Engineer: Which surface of the target, a bacterial ABM domain-containing protein, does this nanobody cover?

Target: MWRSDDGPILFRNTMRITDGHLEEFRDAVRRAVEFVEAHGPQLMVDVFVDEERMVAHSYQLYRDSDAIREHWQLSDPYIRGVMEHCAVESFEVHGDPDDDIRAGLRPMAEGGVPLTITGRTVGFARFV

Starting binder: EVQLVESGGGLVQAGGSLRLSCVASGISLDNAITAWYRQPPGNERDWVATIMFGQTYYADSVKGRFTVSRDNAKNTLYLQMNSLEPEDTATYYCWDFLDDIWGQGTLVTVSS

The two are predicted to dock like this:
Amino acid sequence: MWRSDDGPILFRNTMRITDGHLEEFRDAVRRAVEFVEAHGPQLMVDVFVDEERMVAHSYQLYRDSDAIREHWQLSDPYIRGVMEHCAVESFEVHGDPDDDIRAGLRPMAEGGVPLTITGRTVGFARFV
Amino acid sequence: EVQLVESGGGLVQAGGSLRLSCVASGISLDNAITAWYRQPPGNERDWVATIMFGQTYYADSVKGRFTVSRDNAKNTLYLQMNSLEPEDTATYYCWDFLDDIWGQGTLVTVSS
Repeated sequence: MWRSDDGPILFRNTMRITDGHLEEFRDAVRRAVEFVEAHGPQLMVDVFVDEERMVAHSYQLYRDSDAIREHWQLSDPYIRGVMEHCAVESFEVHGDPDDDIRAGLRPMAEGGVPLTITGRTVGFARFV
Repeated sequence: EVQLVESGGGLVQAGGSLRLSCVASGISLDNAITAWYRQPPGNERDWVATIMFGQTYYADSVKGRFTVSRDNAKNTLYLQMNSLEPEDTATYYCWDFLDDIWGQGTLVTVSS
């Protein structure tokens, strides 16, 4: 059980899927998720698509900020592949990412994407 | 050794255009999070534009006038600056996020 921001960091990325690109988006997401399941540092990745609204939500759980940097470096071609078919509508961070990760997210926020970073009160995770 | 070298700065009249280049060595820009910053005389460094995961983001003050782009074959980041204003006068720097590496800067002076 975590009682402070020492625990993992959760990203919730809300993406607006480009009109007419639903299947390309699904295919790109599948490829990205398969890659990170095999090679990536995330403790959890889960992606949900609302076809009616053409919006997707990605939930990614990282052990720490180093894992985030590792994903950004390792997975760049797959992230780009997904981003060819969508735009970030909002971005939520839960936990306490370090200053480098905060700086890496800042251009997106200053470019007009709503960004929130919210500290943990309490939590736990149970994995099989 | 990772190195970023900016070029293309100079004196230009208001309303003019200029293209800045940032050539990288020791690192590939293809899979990098890269940005342009500027430091007006006597002021702090301000963010201008970023390429991140194939997406581009711009500060409100330059949106619609500046375009950031990248040529992966030349390992070069570009900043196309149109409709320049005297307030755009600054030293422009390129930056690589993962290595936290800055170029030495190129001076842009916009005269009225």

Analyst: A mostly helical patch, running from target W72 to R80 and from D100 to E110, that mixes hydrophobic and charged side chains. Numbering is sequential along each chain, with no antibody scheme. All structures and effects here are computed predictions, unverified by measurement.

Engineer: Call the best design so far the parent. If I introduce F53→Y + Q55→L + Y58→M + F97→L into the binder, does predicted binding go down?

Analyst: Yes, it drops sharply, and no reliable pose remains. In the parent, F53 lies against target W72, D76 and I79, and F97 against target W72, D100, I101 and G104. Q55 and Y58 only graze the surface, so the phenylalanine changes are the likelier culprits.

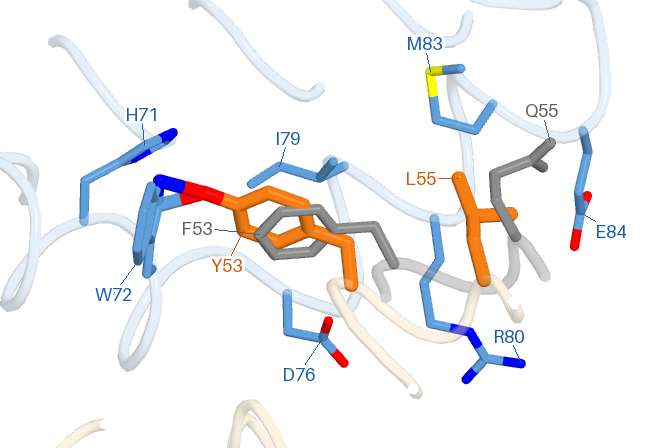
F53→Y and Q55→L, with old side chains gray, new ones orange and target residues, including W72, I79 and M83, blue. Each close-up shows one of several predicted models, with close polar atoms joined by dashes; the description keeps to bonds found in a majority of the models.

Engineer: True or false: I33→L + F53→A + F97→E + L98→F is predicted to bind less tightly than the parent.

Analyst: True, far less tightly, with no dependable pose predicted. Binder I33, F53 and F97 surround target W72, while L98 meets target Q73. Removing two rings and placing an acid near target D100 plausibly spoils that cluster.

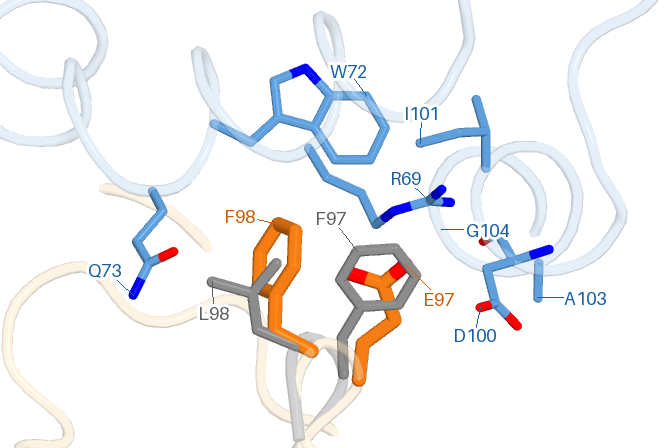
F97→E and L98→F, overlaid on the parent's pose, near target W72, Q73 and D100.

Engineer: Could D30→M give the binder a tighter modelled hold?

Analyst: No, the modelled hold stays similar, and the parent stands. D30 in CDR1 forms a salt bridge with target R80, whereas methionine just brushes target D76 and R80. The bridge seems dispensable here.

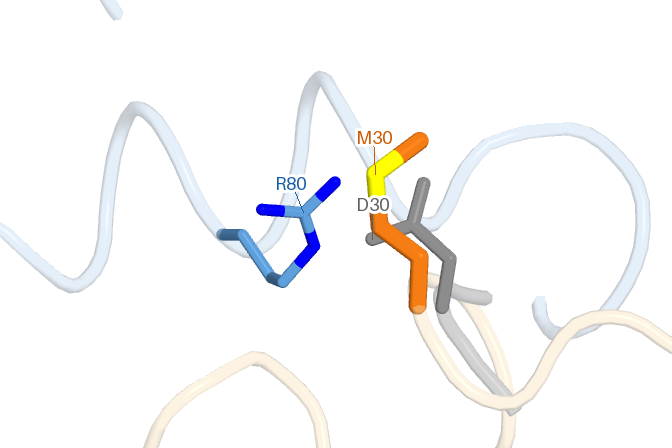
D30→M beside target R80.

Engineer: How would you describe the impact of Y57→L + Y58→H on predicted binding?

Analyst: Negative, most likely, and the pose becomes uncertain. Y57 in CDR2 rests on target P107 and M108, while Y58 hardly reaches target E110. Aromatic rings stack well on proline, which leucine may fail to imitate.

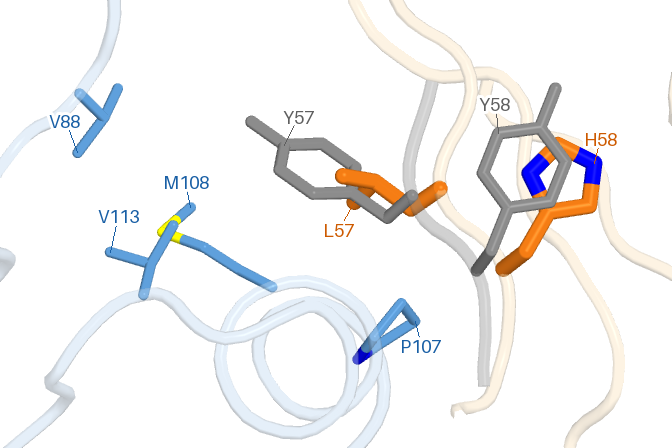
Y57→L and Y58→H near target P107 and M108.

Engineer: Does D30→S + N31→Y + F53→Y + G54→F improve computed binding?

Analyst: No, computed binding is much worse, with no trustworthy pose. The original residues all lie near target D76 or R80. Three larger side chains might crowd that helix, though their effects can't be separated.

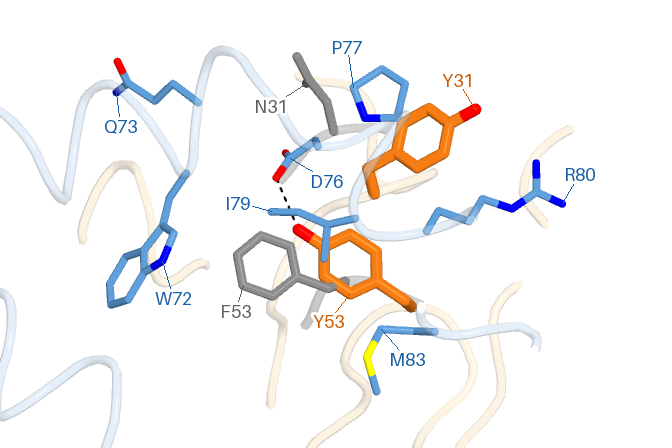
F53→Y and N31→Y near target W72, D76 and R80.

Engineer: Consider N31→Y alone. Does it raise, lower or preserve predicted binding?

Analyst: It preserves it in the prediction, so the parent stays. Asparagine touches target D76, and tyrosine adds target P77 for no evident benefit. By itself, this mutation doesn't explain the previous loss.

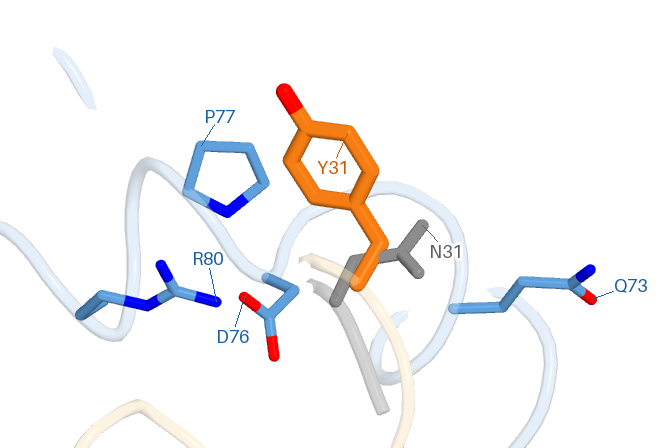
N31→Y beside target D76 and P77.

Engineer: So if I introduce N31→R + G54→Y, does predicted binding go down?

Analyst: No, it is predicted to go up, and this becomes the parent. R31 gives up the contact with target D76 and finds no stable partner. Where glycine skimmed target R80, Y54 lies against target I79 and R80. Binder I33 also gains target G104, and M52 gains target L105 and M108, although F53 loses target D76. The broader packing may explain the gain.

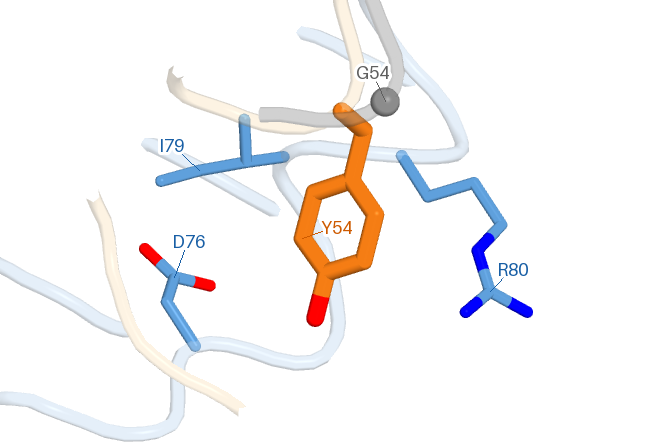
G54→Y beside target D76, I79 and R80.

Engineer: True or false: F97→M is expected to bind less tightly than this parent.

Analyst: True, expected binding falls steeply, and the binder can't be placed reliably. This single mutation shows how much CDR3 depends on that side chain between target W72 and G104. Flexible methionine probably can't replace a flat, rigid ring.

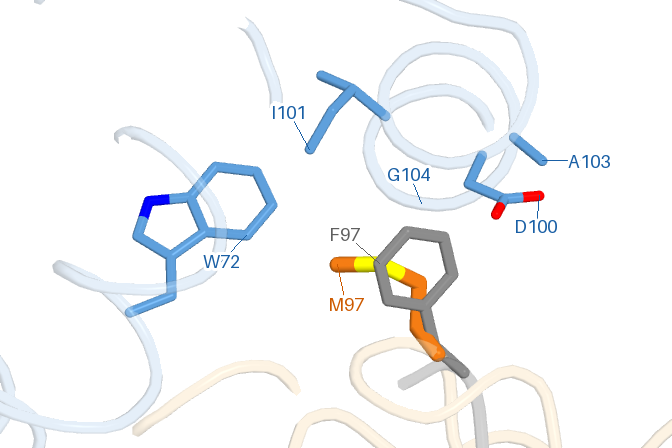
F97→M among target W72, D100, I101 and G104.

Engineer: Could D30→Q + R31→H + F53→M + Y57→G tighten the predicted hold?

Analyst: No, the prediction is a far looser hold with no settled pose. Binder positions 30 and 31 make little contact in the parent. I suspect the loss of F53's ring from target W72 and I79, and of Y57's from target P107, M108 and G111.

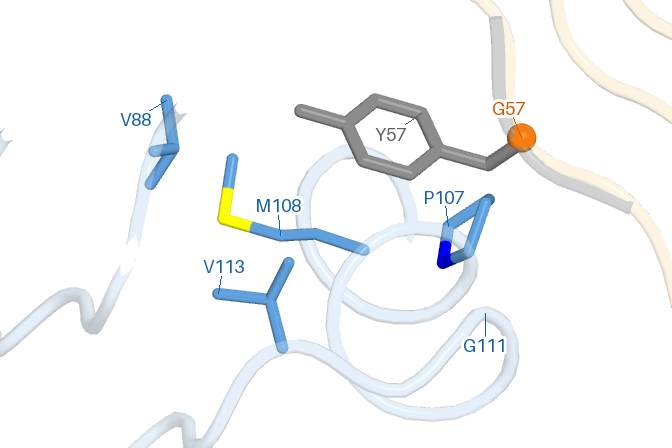
Y57→G, overlaid on the parent's pose, near target P107, M108 and G111.

Engineer: What impact does D30→H have on modelled binding?

Analyst: Positive, most likely, and it is carried forward. In this parent D30 only grazes target S75, while histidine sits against target D76, probably a more comfortable neighbor for that acid. Binder M52 also picks up target P107, and Q55 hydrogen-bonds to the backbone of target V88.

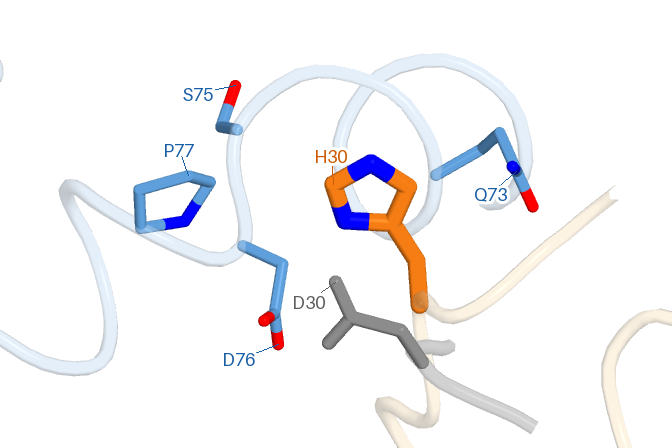
D30→H beside target S75 and D76.

Engineer: Does A32→P + F97→Y improve predicted binding?

Analyst: No, it makes predicted binding much worse. Proline keeps alanine's contact with target W72, and Y97 retains most of the ring's packing while hydrogen-bonding to the backbone of target D100 and I101. Binder M52 loses target P107, and Q55 trades target V88 for M83, but the contacts don't explain so large a fall.

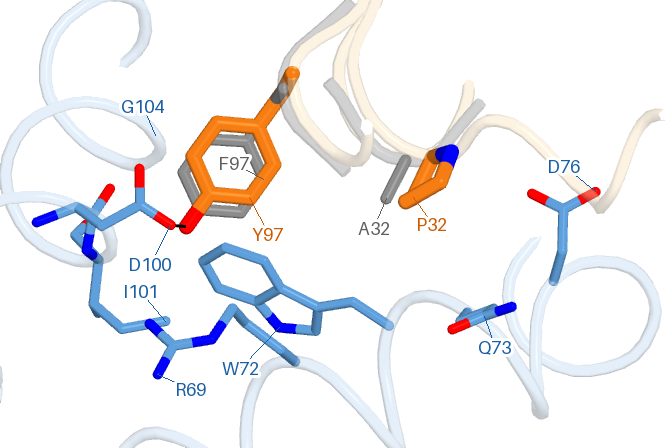
F97→Y and A32→P near target W72, D76 and D100.

Engineer: Consider R31→K + Y54→N. Does computed binding rise, fall or hold?

Analyst: It is computed to fall. Either residue at binder position 31 scarcely meets target D76. N54 keeps target R80 but lacks tyrosine's packing and hydrogen bond with target D76, and M52 loses target L105 and P107. New contacts with target M83 and G111 apparently don't compensate.

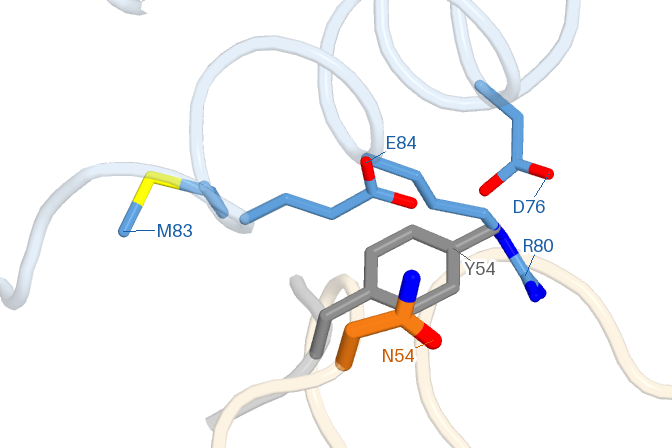
Y54→N near target D76, R80 and M83.

Engineer: If I introduce H30→D + A32→P + L98→M, does predicted binding go down?

Analyst: Yes, it is predicted to drop. D30 regains the salt bridge with target R80 but puts negative charge near target D76. Binder position 32 shifts from target W72 to D76, and M98 keeps only target Q73, where leucine also reached R69 and W72. Binder M52 loses target L105, P107 and M108. Repulsion and thinner packing could both contribute.

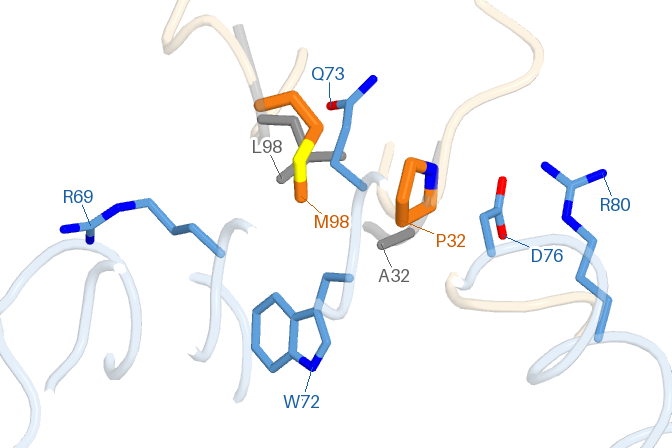
L98→M and A32→P near target W72, Q73 and D76.

Engineer: True or false: H30→D + A32→P + Y54→N binds less tightly than the parent in the prediction.

Analyst: False; it is predicted to bind more tightly and becomes the parent. D30 swaps histidine's contact with target D76 for the R80 salt bridge. N54 also leaves target D76 but stays against R80, which now hydrogen-bonds to binder R31's backbone. P32 spans target W72 and D76, and F53 regains target D76. Each mutation has appeared in a losing design, so the benefit seems to depend on the combination.

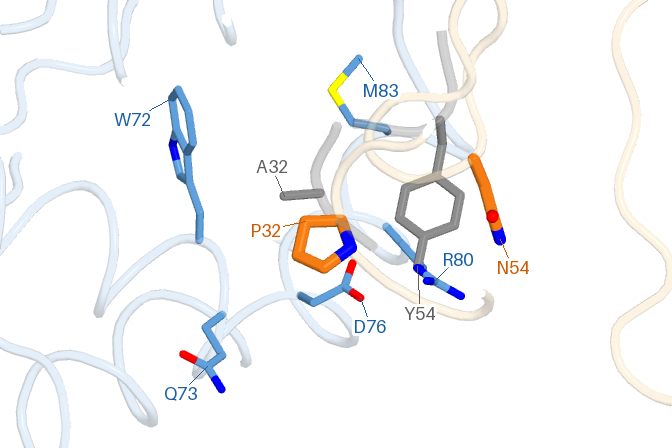
A32→P and Y54→N near target W72, D76 and R80.

Engineer: Could R31→K + T34→V + F97→Y + L98→M give a tighter modelled hold?

Analyst: Yes, the modelled hold is tighter, and all four are kept. K31 preserves the backbone bond to target R80, and binder position 34 still has no lasting contact. Y97 keeps target W72, D100 and G104 and adds hydrogen bonds to that aspartate's side chain and backbone. M98 extends from target Q73 to R69 and W72. A like-charge approach between the binder's own D100 and target D100 also disappears. The CDR3 changes look helpful, but none is isolated.

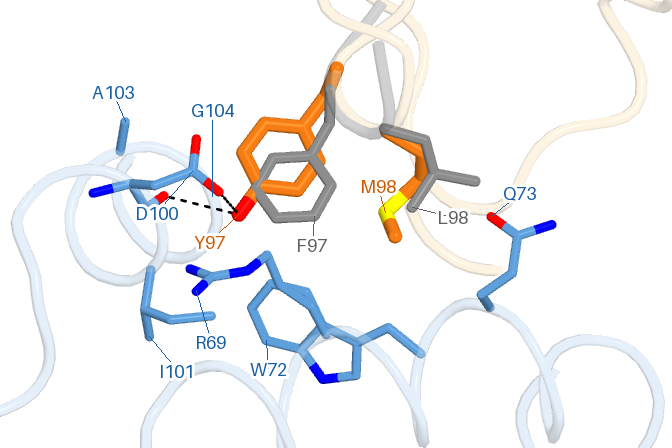
F97→Y and L98→M near target R69, W72, Q73 and D100.

Engineer: How would you describe the effect of I33→F on predicted binding?

Analyst: Negligible, most likely, so I33 stays. Both side chains meet target W72. Phenylalanine adds target G104, and binder N54 gains a hydrogen bond to target R80's backbone, yet the extra contacts bring no clear advantage.

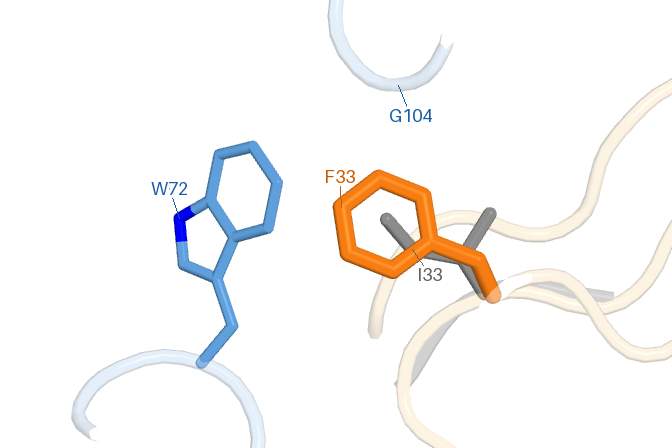
I33→F beside target W72 and G104.

Engineer: Does D30→E + F53→L + Y57→W + Y97→F improve expected binding?

Analyst: No, expected binding is far worse, and the pose is unresolved. F97 lacks the hydroxyl that bonds to target D100, L53 removes a ring from target W72, and larger E30 and W57 may fit poorly at target R80 and P107. Earlier parents carry F97, so it is unlikely to be the whole cause.

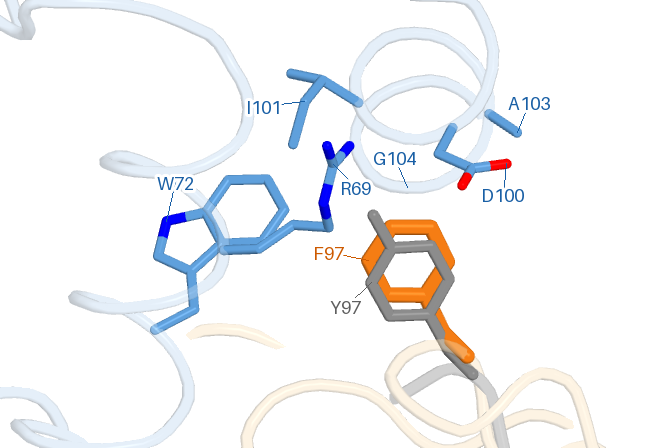
Y97→F near target W72, D100 and G104.

Engineer: Consider P32→S + I33→V + F53→Y + A59→S. Does it raise, lower or preserve predicted binding?

Analyst: It lowers it greatly, with no convincing pose predicted. A59 has no regular target partner, but the other three line target W72, D76 and I79. Serine may loosen CDR1, valine shortens a hydrophobic contact, and tyrosine may bury an unpaired hydroxyl.

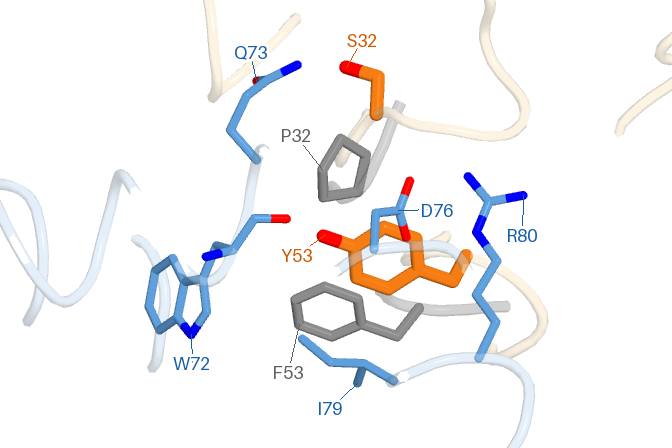
F53→Y and P32→S, overlaid on the parent's pose, near target W72, D76 and I79.

Engineer: And if I introduce I33→Y + N54→I, does computed binding go down?

Analyst: Yes, it is computed to drop. Y33 leaves target W72 and hydrogen-bonds to target G104's backbone, while I54 spreads from target R80 to M83 and E84. Binder Q55 and K63 lose their hydrogen bonds to the backbones of target M83 and G111, which may outweigh the added packing.

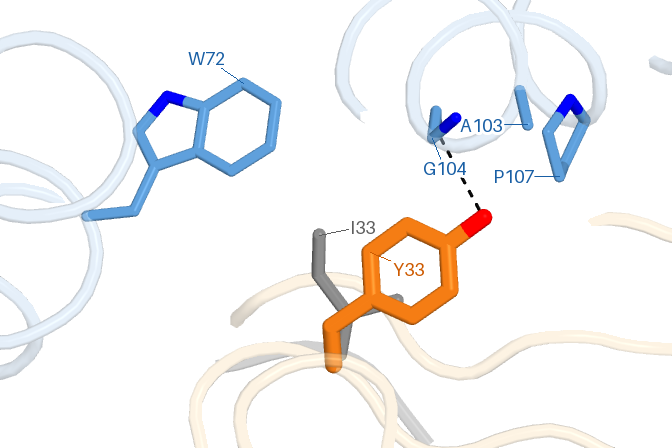
I33→Y near target W72, G104 and P107.

Engineer: Which design is best overall?

Analyst: The one carrying N31→K + A32→P + T34→V + G54→N + F97→Y + L98→M relative to the start. It is predicted to bind far better than the starting binder, with a confidently modelled interface.

Final binder: EVQLVESGGGLVQAGGSLRLSCVASGISLDKPIVAWYRQPPGNERDWVATIMFNQTYYADSVKGRFTVSRDNAKNTLYLQMNSLEPEDTATYYCWDYMDDIWGQGTLVTVSS

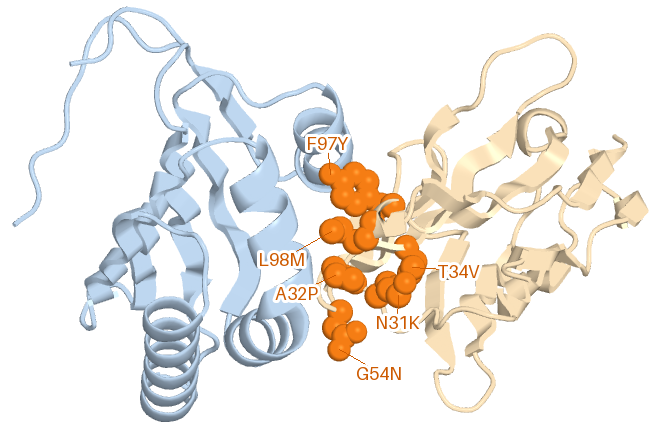
The final complex, with the target pale blue, the binder pale orange and side chains that differ from the start as orange spheres.

Engineer: What does this target want from a binder?

Analyst: The predictions favor hydrophobic packing around target W72, supplied by binder I33, F53, Y97 and M98. Binder position 97 has the clearest need, an aromatic ring. Tyrosine there can also bond to target D100, though it appears in both a winning and a losing combination. Every design replacing binder F53 or Y57 fares worse, always alongside other mutations, so both are best kept. Y57, T50 and framework W47 cover the patch around target P107.

Near target R80, the predictions favor binder D30, P32 and N54 together: an acid, a rigid proline and a small polar side chain. Binder Q55 and K63 add hydrogen bonds to the target backbone, while binder position 31 tolerates variety. The predictions argue against removing the central rings, placing an acid close to target D76, or adding bulk merely to gain contacts.